Target, free methionine-R-sulfoxide reductase from the Terrabacteria group: MNYVFLLESAKSLLQDSPNNLSLLSNASAFIKDNFDNLNWVGFYLFDGTKLTLGPFQGKVACEIIHPGRGVCGTAYVTKETQVIPDVHAIDNHIACDAASMSETVIPIMNHGEVWGVFDLDAPITNRFDEEFVDFLQKYVEILTKYIDFNKSLI
Starting binder, a 72-residue minibinder: YPISDEELRLFAELMSLMEQIAEKENSPDAQSAKTQRQIAELKRQARSVANDLLDEMKRAAARDAERQARQQ

Predicted complex (target, then binder):
């Protein structure tokens, strides 16, 4: 997997989105289309109190995630990338899809505050190795250059 | 897997287009209607090349997976 080619392709395909809804919708689709063994790829946005479901690819998901709850809620409060090799080995997992076996969540930062999170689930354990997580963090850095942080989705 | 000649060609073309876009966006006349039309056309071309690159990457990965299966 050539991550440099993927990052450059992502810049070209995502650079001119008309709003955050289009940007995050295509950002979810780009990852889901170019990587196997992912069952959910999407975003949750912070609304001032809680994380609320944004654009995604996958099955019907949890609509609301409270700070500190689950892997996404933990990413919000810690402001740090979460990498969970086995979701069934932790007590603080919210099972929105029973097929999920591993998860990574990358916070989307704006001036030291979490604007949202990028959440990926896989139907196998250990899907999110160090190299893939590094790529995903760089991918989120690209997204932060295109996100309009003065808006929610529209 | 080994990077194909076509992947390298498409990546080089994409890098060239992205560089041209950046140069025009940073130029003194970036806001003119003419320069904006040139930027839009370059972005259209870059998107087309990026999609071609992604498709070639999938084909190259499939060829490599088939090669590995035969060696077993």
């Amino acid at each position: 997997m050539n991550y440099v080619f993927l990052l450059e392709s992502a810049k070209s395909l995502l650079q001119d989105s008309p709003n955050n809804l289009s940007l995050l919708s295509n950002a979810s689709a780009f990852i889901k289309d170019n990587f196997d063994n992912l069952n959910w790829v999407g975003f949750y946005l912070f609304d001032g109190t809680k994380l609320t479901l944004g654009p995604f690819q996958g099955k019907v998901a949890c609509e609301i995630i409270h700070p500190g709850r689950g892997v996404c809620g933990t990413a919000y409060v810690t402001k740090e990338t979460q990498v969970i090799p086995d979701v069934h080995a932790i007590d603080n997992h919210i099972a929105c899809d029973a097929a999920s076996m591993s998860e990574t969540v990358i916070p989307i930062m704006n001036h030291g505050e979490v604007w949202g999170v990028f959440d990926l689930d896989a139907p196998i354990t250990n899907r999110f190795d160090e190299e893939f997580v590094d790529f995903l963090q760089k991918y989120v850095e690209i997204l932060t250059k295109y996100i309009d942080f003065n808006k929610s989705l529209i | 897997y080994p990077i194909s000649d076509e992947e390298l060609r498409l990546f080089a073309e994409l890098m060239s287009l992205m560089e041209q876009i950046a140069e025009k966006e940073n130029s003194p006349d970036a806001q003119s209607a003419k320069t904006q039309r040139q930027i839009a056309e370059l972005k259209r071309q870059a998107r087309s090349v990026a999609n071609d690159l992604l498709d070639e990457m999938k084909r190259a990965a499939a060829r490599d997976a088939e090669r590995q299966a035969r060696q077993q």

The enzyme reduces the oxidised form of free methionine. The site lay at the N-terminal end of the chain shown, mostly along one target helix. That helix offered the hydrophobic residues F5, L6 and L13, the small polar residues S9 and S12, and the charged residues E8 and K11. The loop residues M1, N2 and D16 flanked it, and a neighbouring helix contributed F30, D33 and N34. Every structure and every outcome described here was computed with a predictive model, and none was measured.

In the starting model, two binder helices and a short N-terminal loop covered this surface. From the loop, I3 met target F5. From helix 1, F11, L14, M15 and M18 lay against the stretch from V4 to S12. Helix 2 supplied A50, L53, L54 and M57 to the hydrophobic surface, while K43 and K58 formed salt bridges with target D16 and D33. The backbones of binder A46 and R47 also hydrogen-bonded to target S12.

The first step combined L14M/M18R, two substitutions on the target-facing side of helix 1. The pair outperformed the starting design in silico and became the incumbent. L14 had touched only target E8, whereas M14 reached E8, S9 and S12. M18 had lain against K11 and S12; R18 instead formed a salt bridge with E8 and a hydrogen bond to that residue's backbone, although it also sat close to the like-charged K11. The contact of F11 with V4 and the backbone hydrogen bonds of A46 and R47 to S12 were lost. Pairing a positive side chain with the negative E8 probably contributed to the gain, but the two substitutions were not separated.

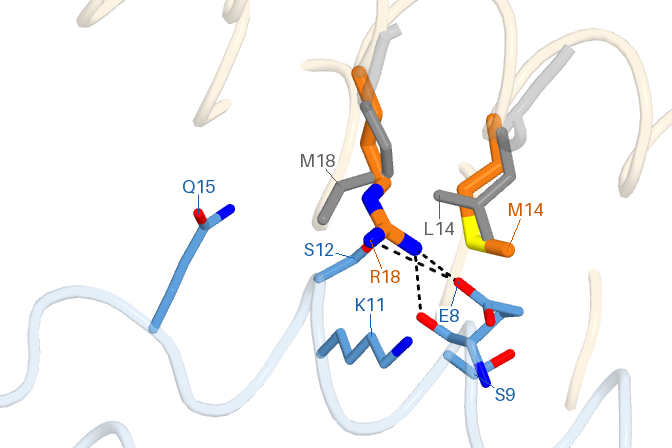
L14M/M18R in close-up, with the old side chains in gray, the new ones in orange and target residues E8, S9, K11, S12 and Q15 in blue. Here and below, any dashes link polar atoms that lie close in one sampled model; the text counts only contacts that most of the models share.

The next step joined M14L, which restored the starting residue in helix 1, to L54N in the middle of helix 2. It ranked far worse than the incumbent, which was retained. In the incumbent, M14 touched E8, S9 and S12, and L54 filled the space between S9 and F30. The model could not place the variant reliably on the target, so its new contacts cannot be read. A polar asparagine is a poor substitute for leucine beside the aromatic F30, which may explain part of the loss, though M14L could also have contributed.

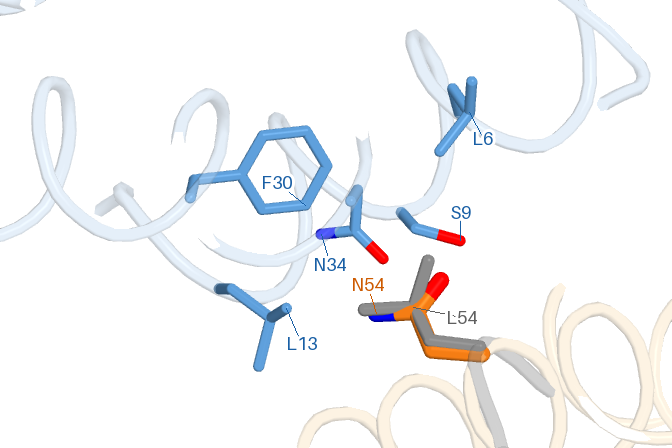
L54N laid onto the earlier design's pose, with target residues L6, S9, L13, F30 and N34.

E7S/M15F then altered two positions in helix 1, one at the edge of the interface and one facing E8. The double substitution was predicted to weaken binding, and the incumbent stood. Position 7 made only marginal contact with F5 before and after the change. M15 had rested against E8, but F15 held no lasting contact with the target. Elsewhere, R18 lost its hydrogen bond to the E8 backbone and M57 lost M1. The bulkier, stiffer aromatic ring may have fitted less well beside E8 than flexible methionine.

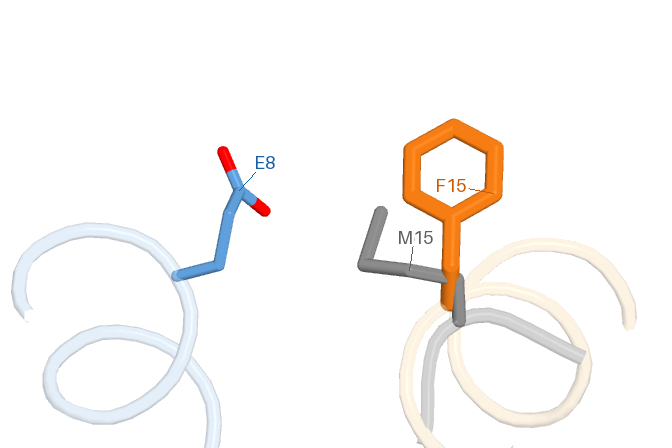
M15F in close-up beside target residue E8.

In E7F/K43R, the first substitution lay near the start of helix 1 and the second in helix 2, opposite target D16. Binding was predicted to be much weaker, so the incumbent was kept. F7 gained a true contact with F5, and R43 preserved the salt bridge to D16 while adding contact with Q15. Against these gains, L53 lost F5, and M57 lost both M1 and F5. The new phenylalanine may have competed with these residues for F5. Because arginine kept the positive charge, the contacts at position 43 offer no clear reason for the decline.

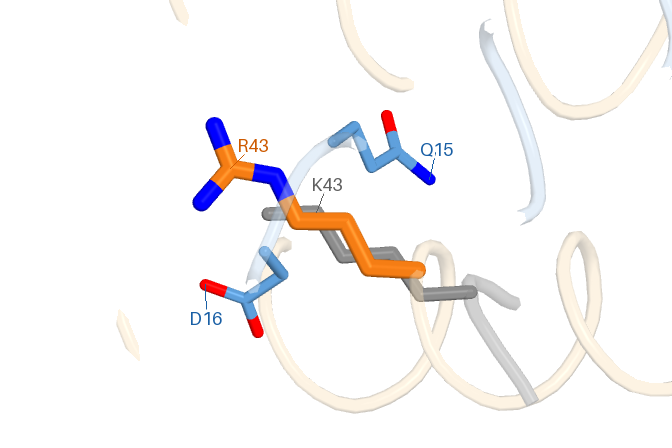
K43R in close-up, with target residues Q15 and D16.

Q45E/A50V changed two helix 2 positions, the first without a steady target contact and the second set against S9 and L13. This version underperformed the incumbent in silico and was not carried forward. E45 remained out of contact, and V50 touched the same two residues as A50. The one recorded loss was the contact between M14 and S9. Valine's extra bulk may have crowded that area, but the contacts explain the result only weakly, and the added negative charge at position 45 cannot be ruled out.

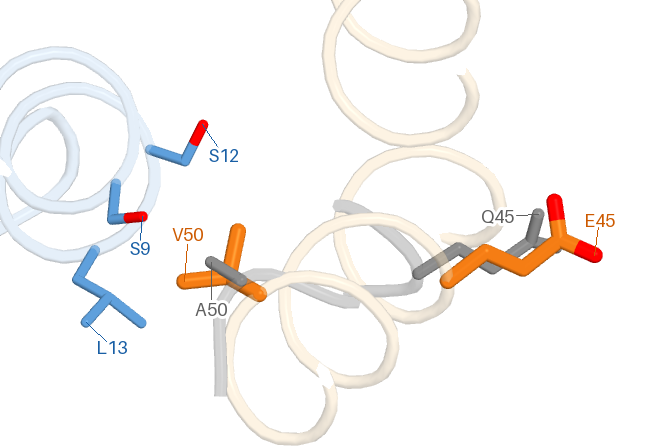
Q45E/A50V in close-up, with target residues S9, S12 and L13.

With Y1F/R47L, one substitution fell at the binder's first residue, in the loop, and the other in helix 2 against L13. The variant ranked worse, leaving the incumbent in place. Y1 had made only a slight contact with M1, which F1 did not keep. L47 still lay against L13, as R47 had, but without the arginine's positive charge. The retained contact does not account for the drop, nor can the two changes be told apart.

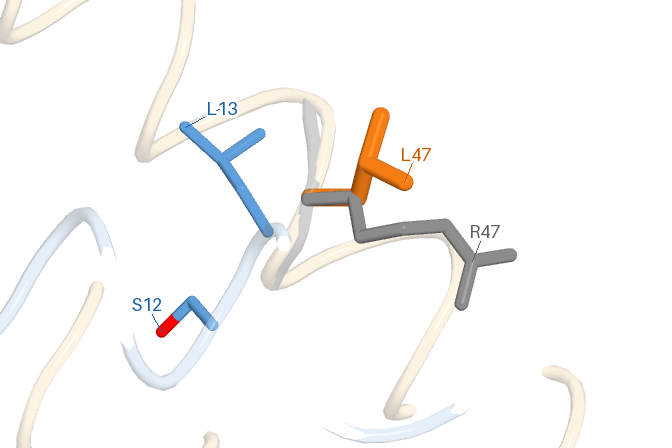
R47L in close-up, with target residues S12 and L13.

F11Y/M57F paired a change in helix 1 with one in helix 2, both at positions that contacted F5. The result ranked far worse than the incumbent, which remained the reference. Y11 kept the contacts of F11 with F5 and E8. M57 had spanned M1, N2, F5 and L6, whereas F57 retained only M1 and N2. A stiff ring probably could not follow this spread-out surface as methionine's flexible chain did, although the hydroxyl added at position 11 may also have had a cost.

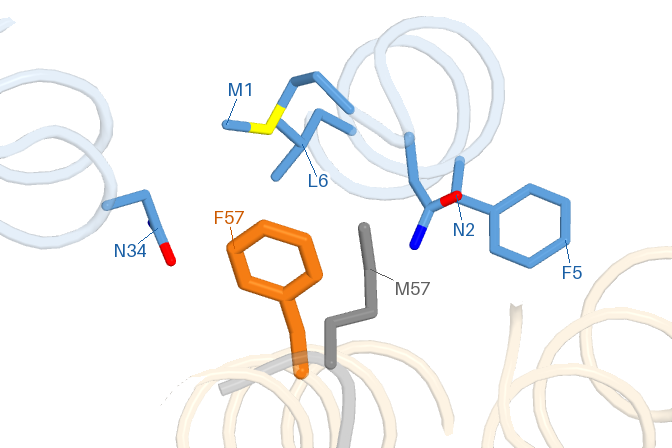
M57F in close-up, with target residues M1, N2, F5, L6 and N34.

Two adjacent helix 2 residues changed together in L53M/L54Q. Predicted binding weakened by a large margin, and the incumbent was unchanged. M53 kept the contact with F5. Q54 held on to F30 and gained a hydrogen bond to N34, but lost S9. Other contacts appeared, from F11 to V4 and from the R47 side chain to the L13 backbone; R18 moved away from the like-charged K11, while M57 lost M1. These gains did not rescue the design, perhaps because glutamine's polar group suited the surroundings of F30 less well than leucine did.

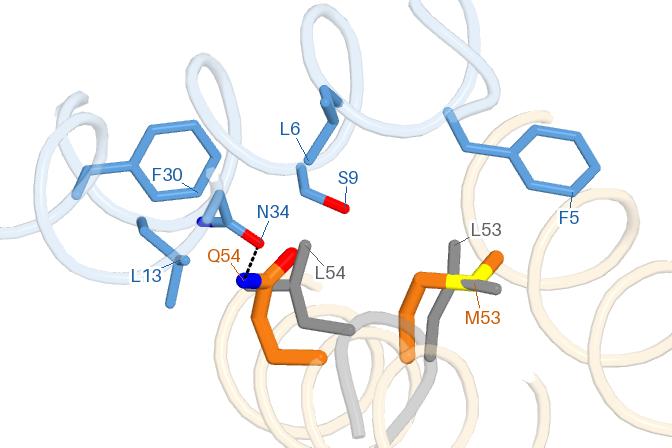
L53M/L54Q in close-up, with target residues F5, L6, S9, L13, F30 and N34.

M15Y/M57F placed an aromatic residue in each helix. Like the preceding variant, it ranked far below the incumbent and was set aside. Y15 kept only a trace of M15's contact with E8. F57 now touched F5 and L6 but missed M1 and N2, the reverse of what it had done beside Y11. In neither model did phenylalanine cover all four residues that M57 reached, which again suggests that flexibility matters there.

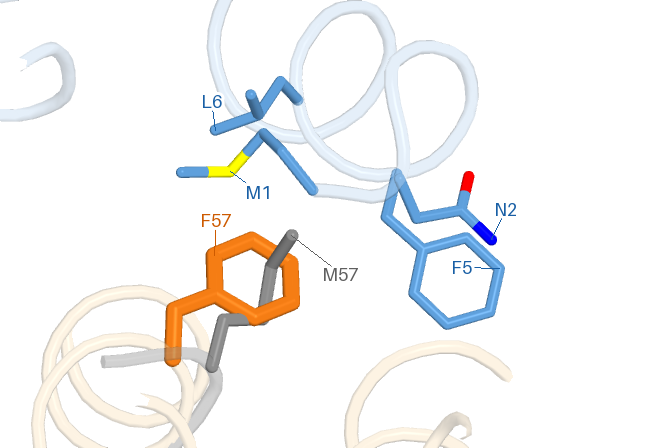
M57F in close-up, with target residues M1, N2, F5 and L6.

I3P/A46L combined a substitution in the N-terminal loop with one in helix 2 near S12. It outperformed the incumbent in silico and replaced it, so later steps carried P3 and L46 as well as M14 and R18. P3 kept the contact of I3 with F5. A46 had only grazed S12, while the larger L46 made a firm contact with it; A50 lost S9 in the process. The greater reach of leucine may have helped, but proline's share of the gain was not isolated.

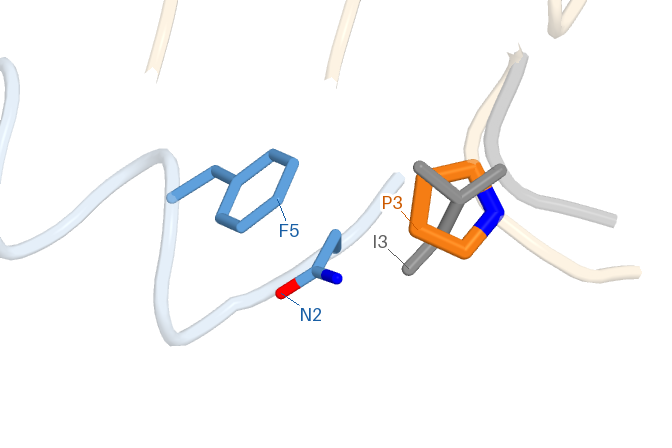
I3P in close-up, with target residues N2 and F5.

E25R/A40R introduced two positive charges, one late in helix 1 and one early in helix 2, at positions with no steady target contact. The variant ranked level with the new incumbent, which was kept. R25 formed a salt bridge with D16, but R40 touched nothing on the target. K43 already paired with D16, so a second positive partner may have added little.

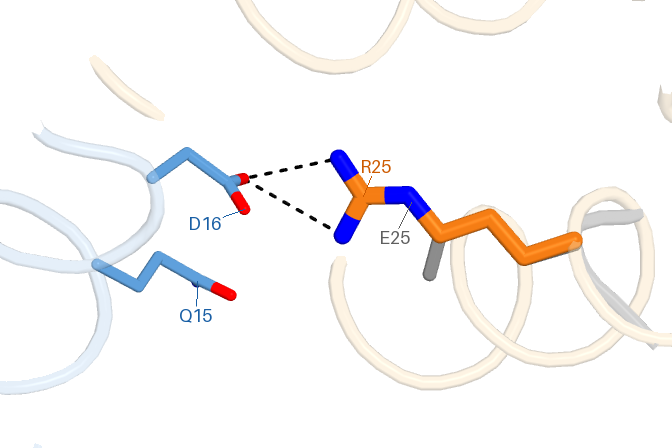
E25R in close-up, with target residues Q15 and D16.

In A12S/E25R, both substitutions were in helix 1. Predicted binding was essentially unchanged, and the incumbent stayed. S12 of the binder, like A12 before it, had no steady target contact. R25 again bridged to target D16, without a visible benefit.

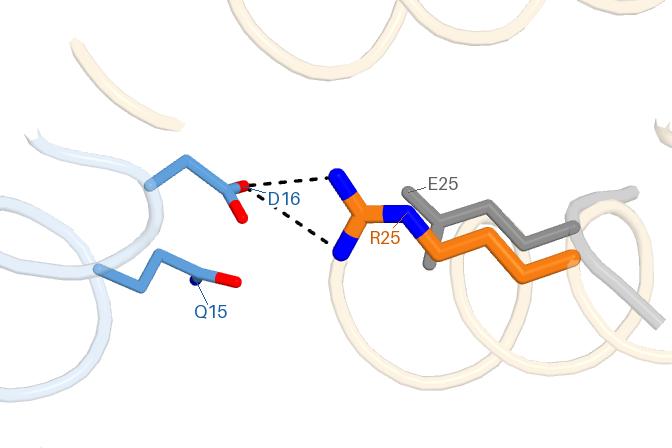
E25R in close-up beside target residues Q15 and D16, from the variant that also carried A12S.

L8I/N51Y changed a residue at the edge of helix 1 and another in helix 2. The design performed on a par with the incumbent in silico and did not displace it. I8 lost the faint contact L8 had made with F5. Y51 turned N51's marginal approach to L13 into a clear contact. Its larger aromatic side chain could explain the added contact, but not a gain in rank, since none was seen.

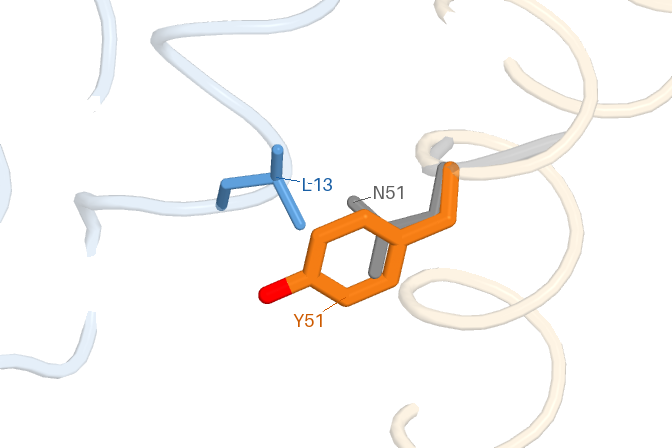
N51Y in close-up beside target residue L13.

E25R/N51Y brought together a charged substitution in helix 1 and an aromatic one in helix 2. Its rank matched the incumbent's, which therefore remained. R25 formed the salt bridge with D16 and Y51 the contact with L13, yet even together these additions were not predicted to strengthen binding.

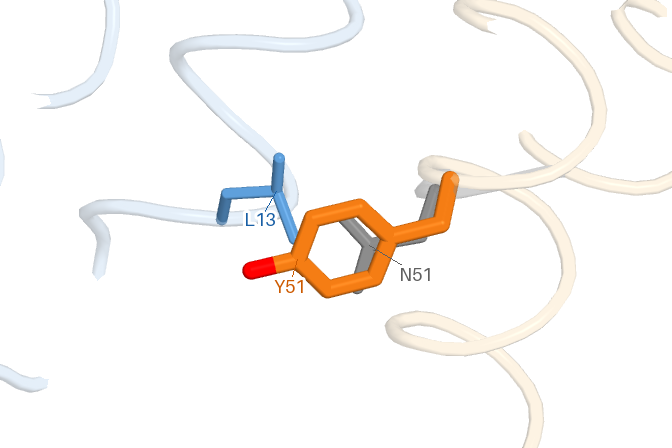
N51Y in close-up with target residue L13, from the variant that also carried E25R.

E25R/A69R set one arginine late in helix 1 and another near the end of helix 2. No meaningful change in predicted binding followed, and the incumbent was retained. R25 reached D16 once more, while R69, like A69, remained clear of the target.

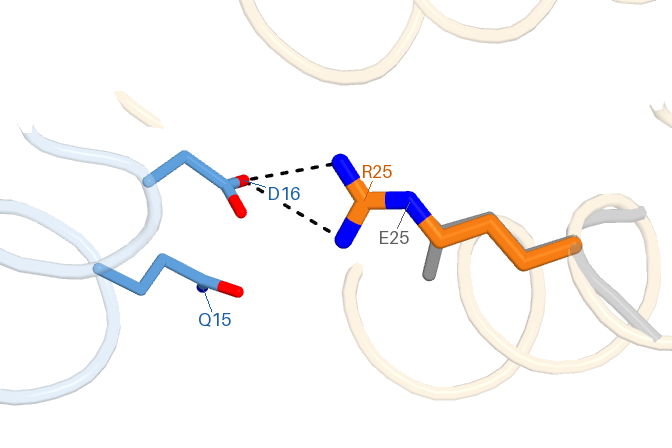
E25R in close-up with target residues Q15 and D16, from the variant that also carried A69R.

N51Y/D64E affected two helix 2 positions, the second a like-for-like exchange of acidic residues. The variant ranked about equal to the incumbent, which was kept. Y51 again contacted L13, and E64, like D64, had no steady contact with the target. The extra contact at L13 was once more without a visible effect.

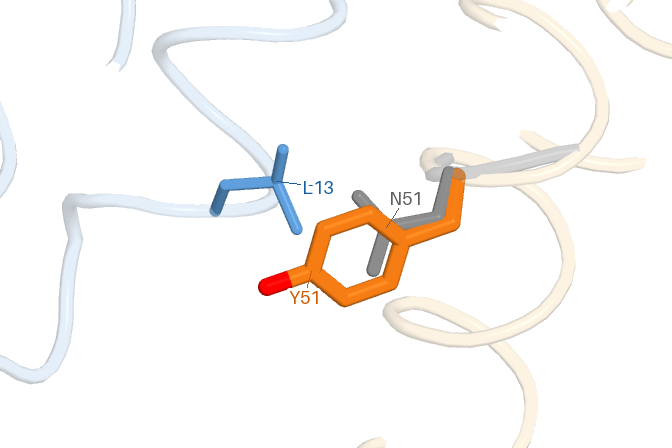
N51Y in close-up with target residue L13, from the variant that also carried D64E.

The best design overall was thus the incumbent set by I3P/A46L, which carried four substitutions relative to the start: I3P, L14M, M18R and A46L. It ranked better than the starting design, and its interface was modelled with confidence.

Final binder: YPPSDEELRLFAEMMSLREQIAEKENSPDAQSAKTQRQIAELKRQLRSVANDLLDEMKRAAARDAERQARQQ

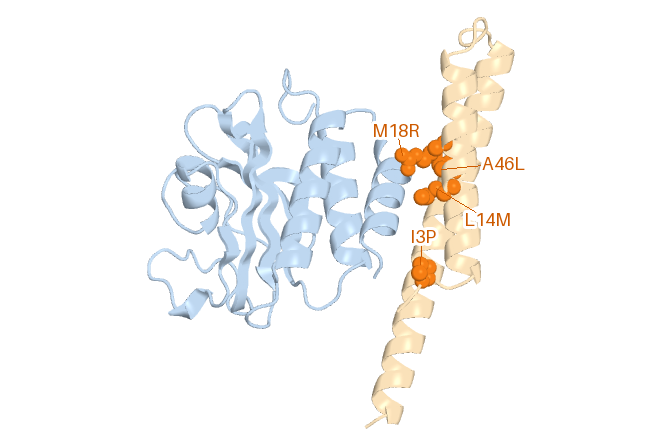
The whole final complex, with the target in pale blue, the binder in pale orange, and the side chains at positions 3, 14, 18 and 46 shown as orange spheres.

For this target, the predictions favor a binder whose two helices hold the hydrophobic surface with flexible or compact side chains and place charges opposite the acidic residues. At position 57, methionine was favored because it spanned M1, N2, F5 and L6; phenylalanine covered only part of that surface in both variants, though each carried a second change. Position 54 called for a hydrophobic residue beside F30. Leucine was retained there, and both asparagine and glutamine accompanied large predicted losses, again in paired variants. At position 15, methionine kept its contact with E8 better than phenylalanine or tyrosine did.

Methionine at 14 and arginine at 18 were favored as a pair, the arginine matching E8's negative charge, and proline at 3 and leucine at 46 were likewise favored together. Alanine at 50 and arginine at 47 were the safer choices, although the evidence against valine and leucine there came from double substitutions. Lysine at 43 and 58 supplied salt bridges to D16 and D33; position 58 was never varied, and arginine at 43 was tried only alongside E7F. Extra contacts at the rim, such as R25 with D16 or Y51 with L13, brought no predicted gain with any partner tried. The predictions therefore favor protecting the central contacts over adding peripheral ones, and avoiding polar residues at 54 and stiff aromatic rings at 15 and 57.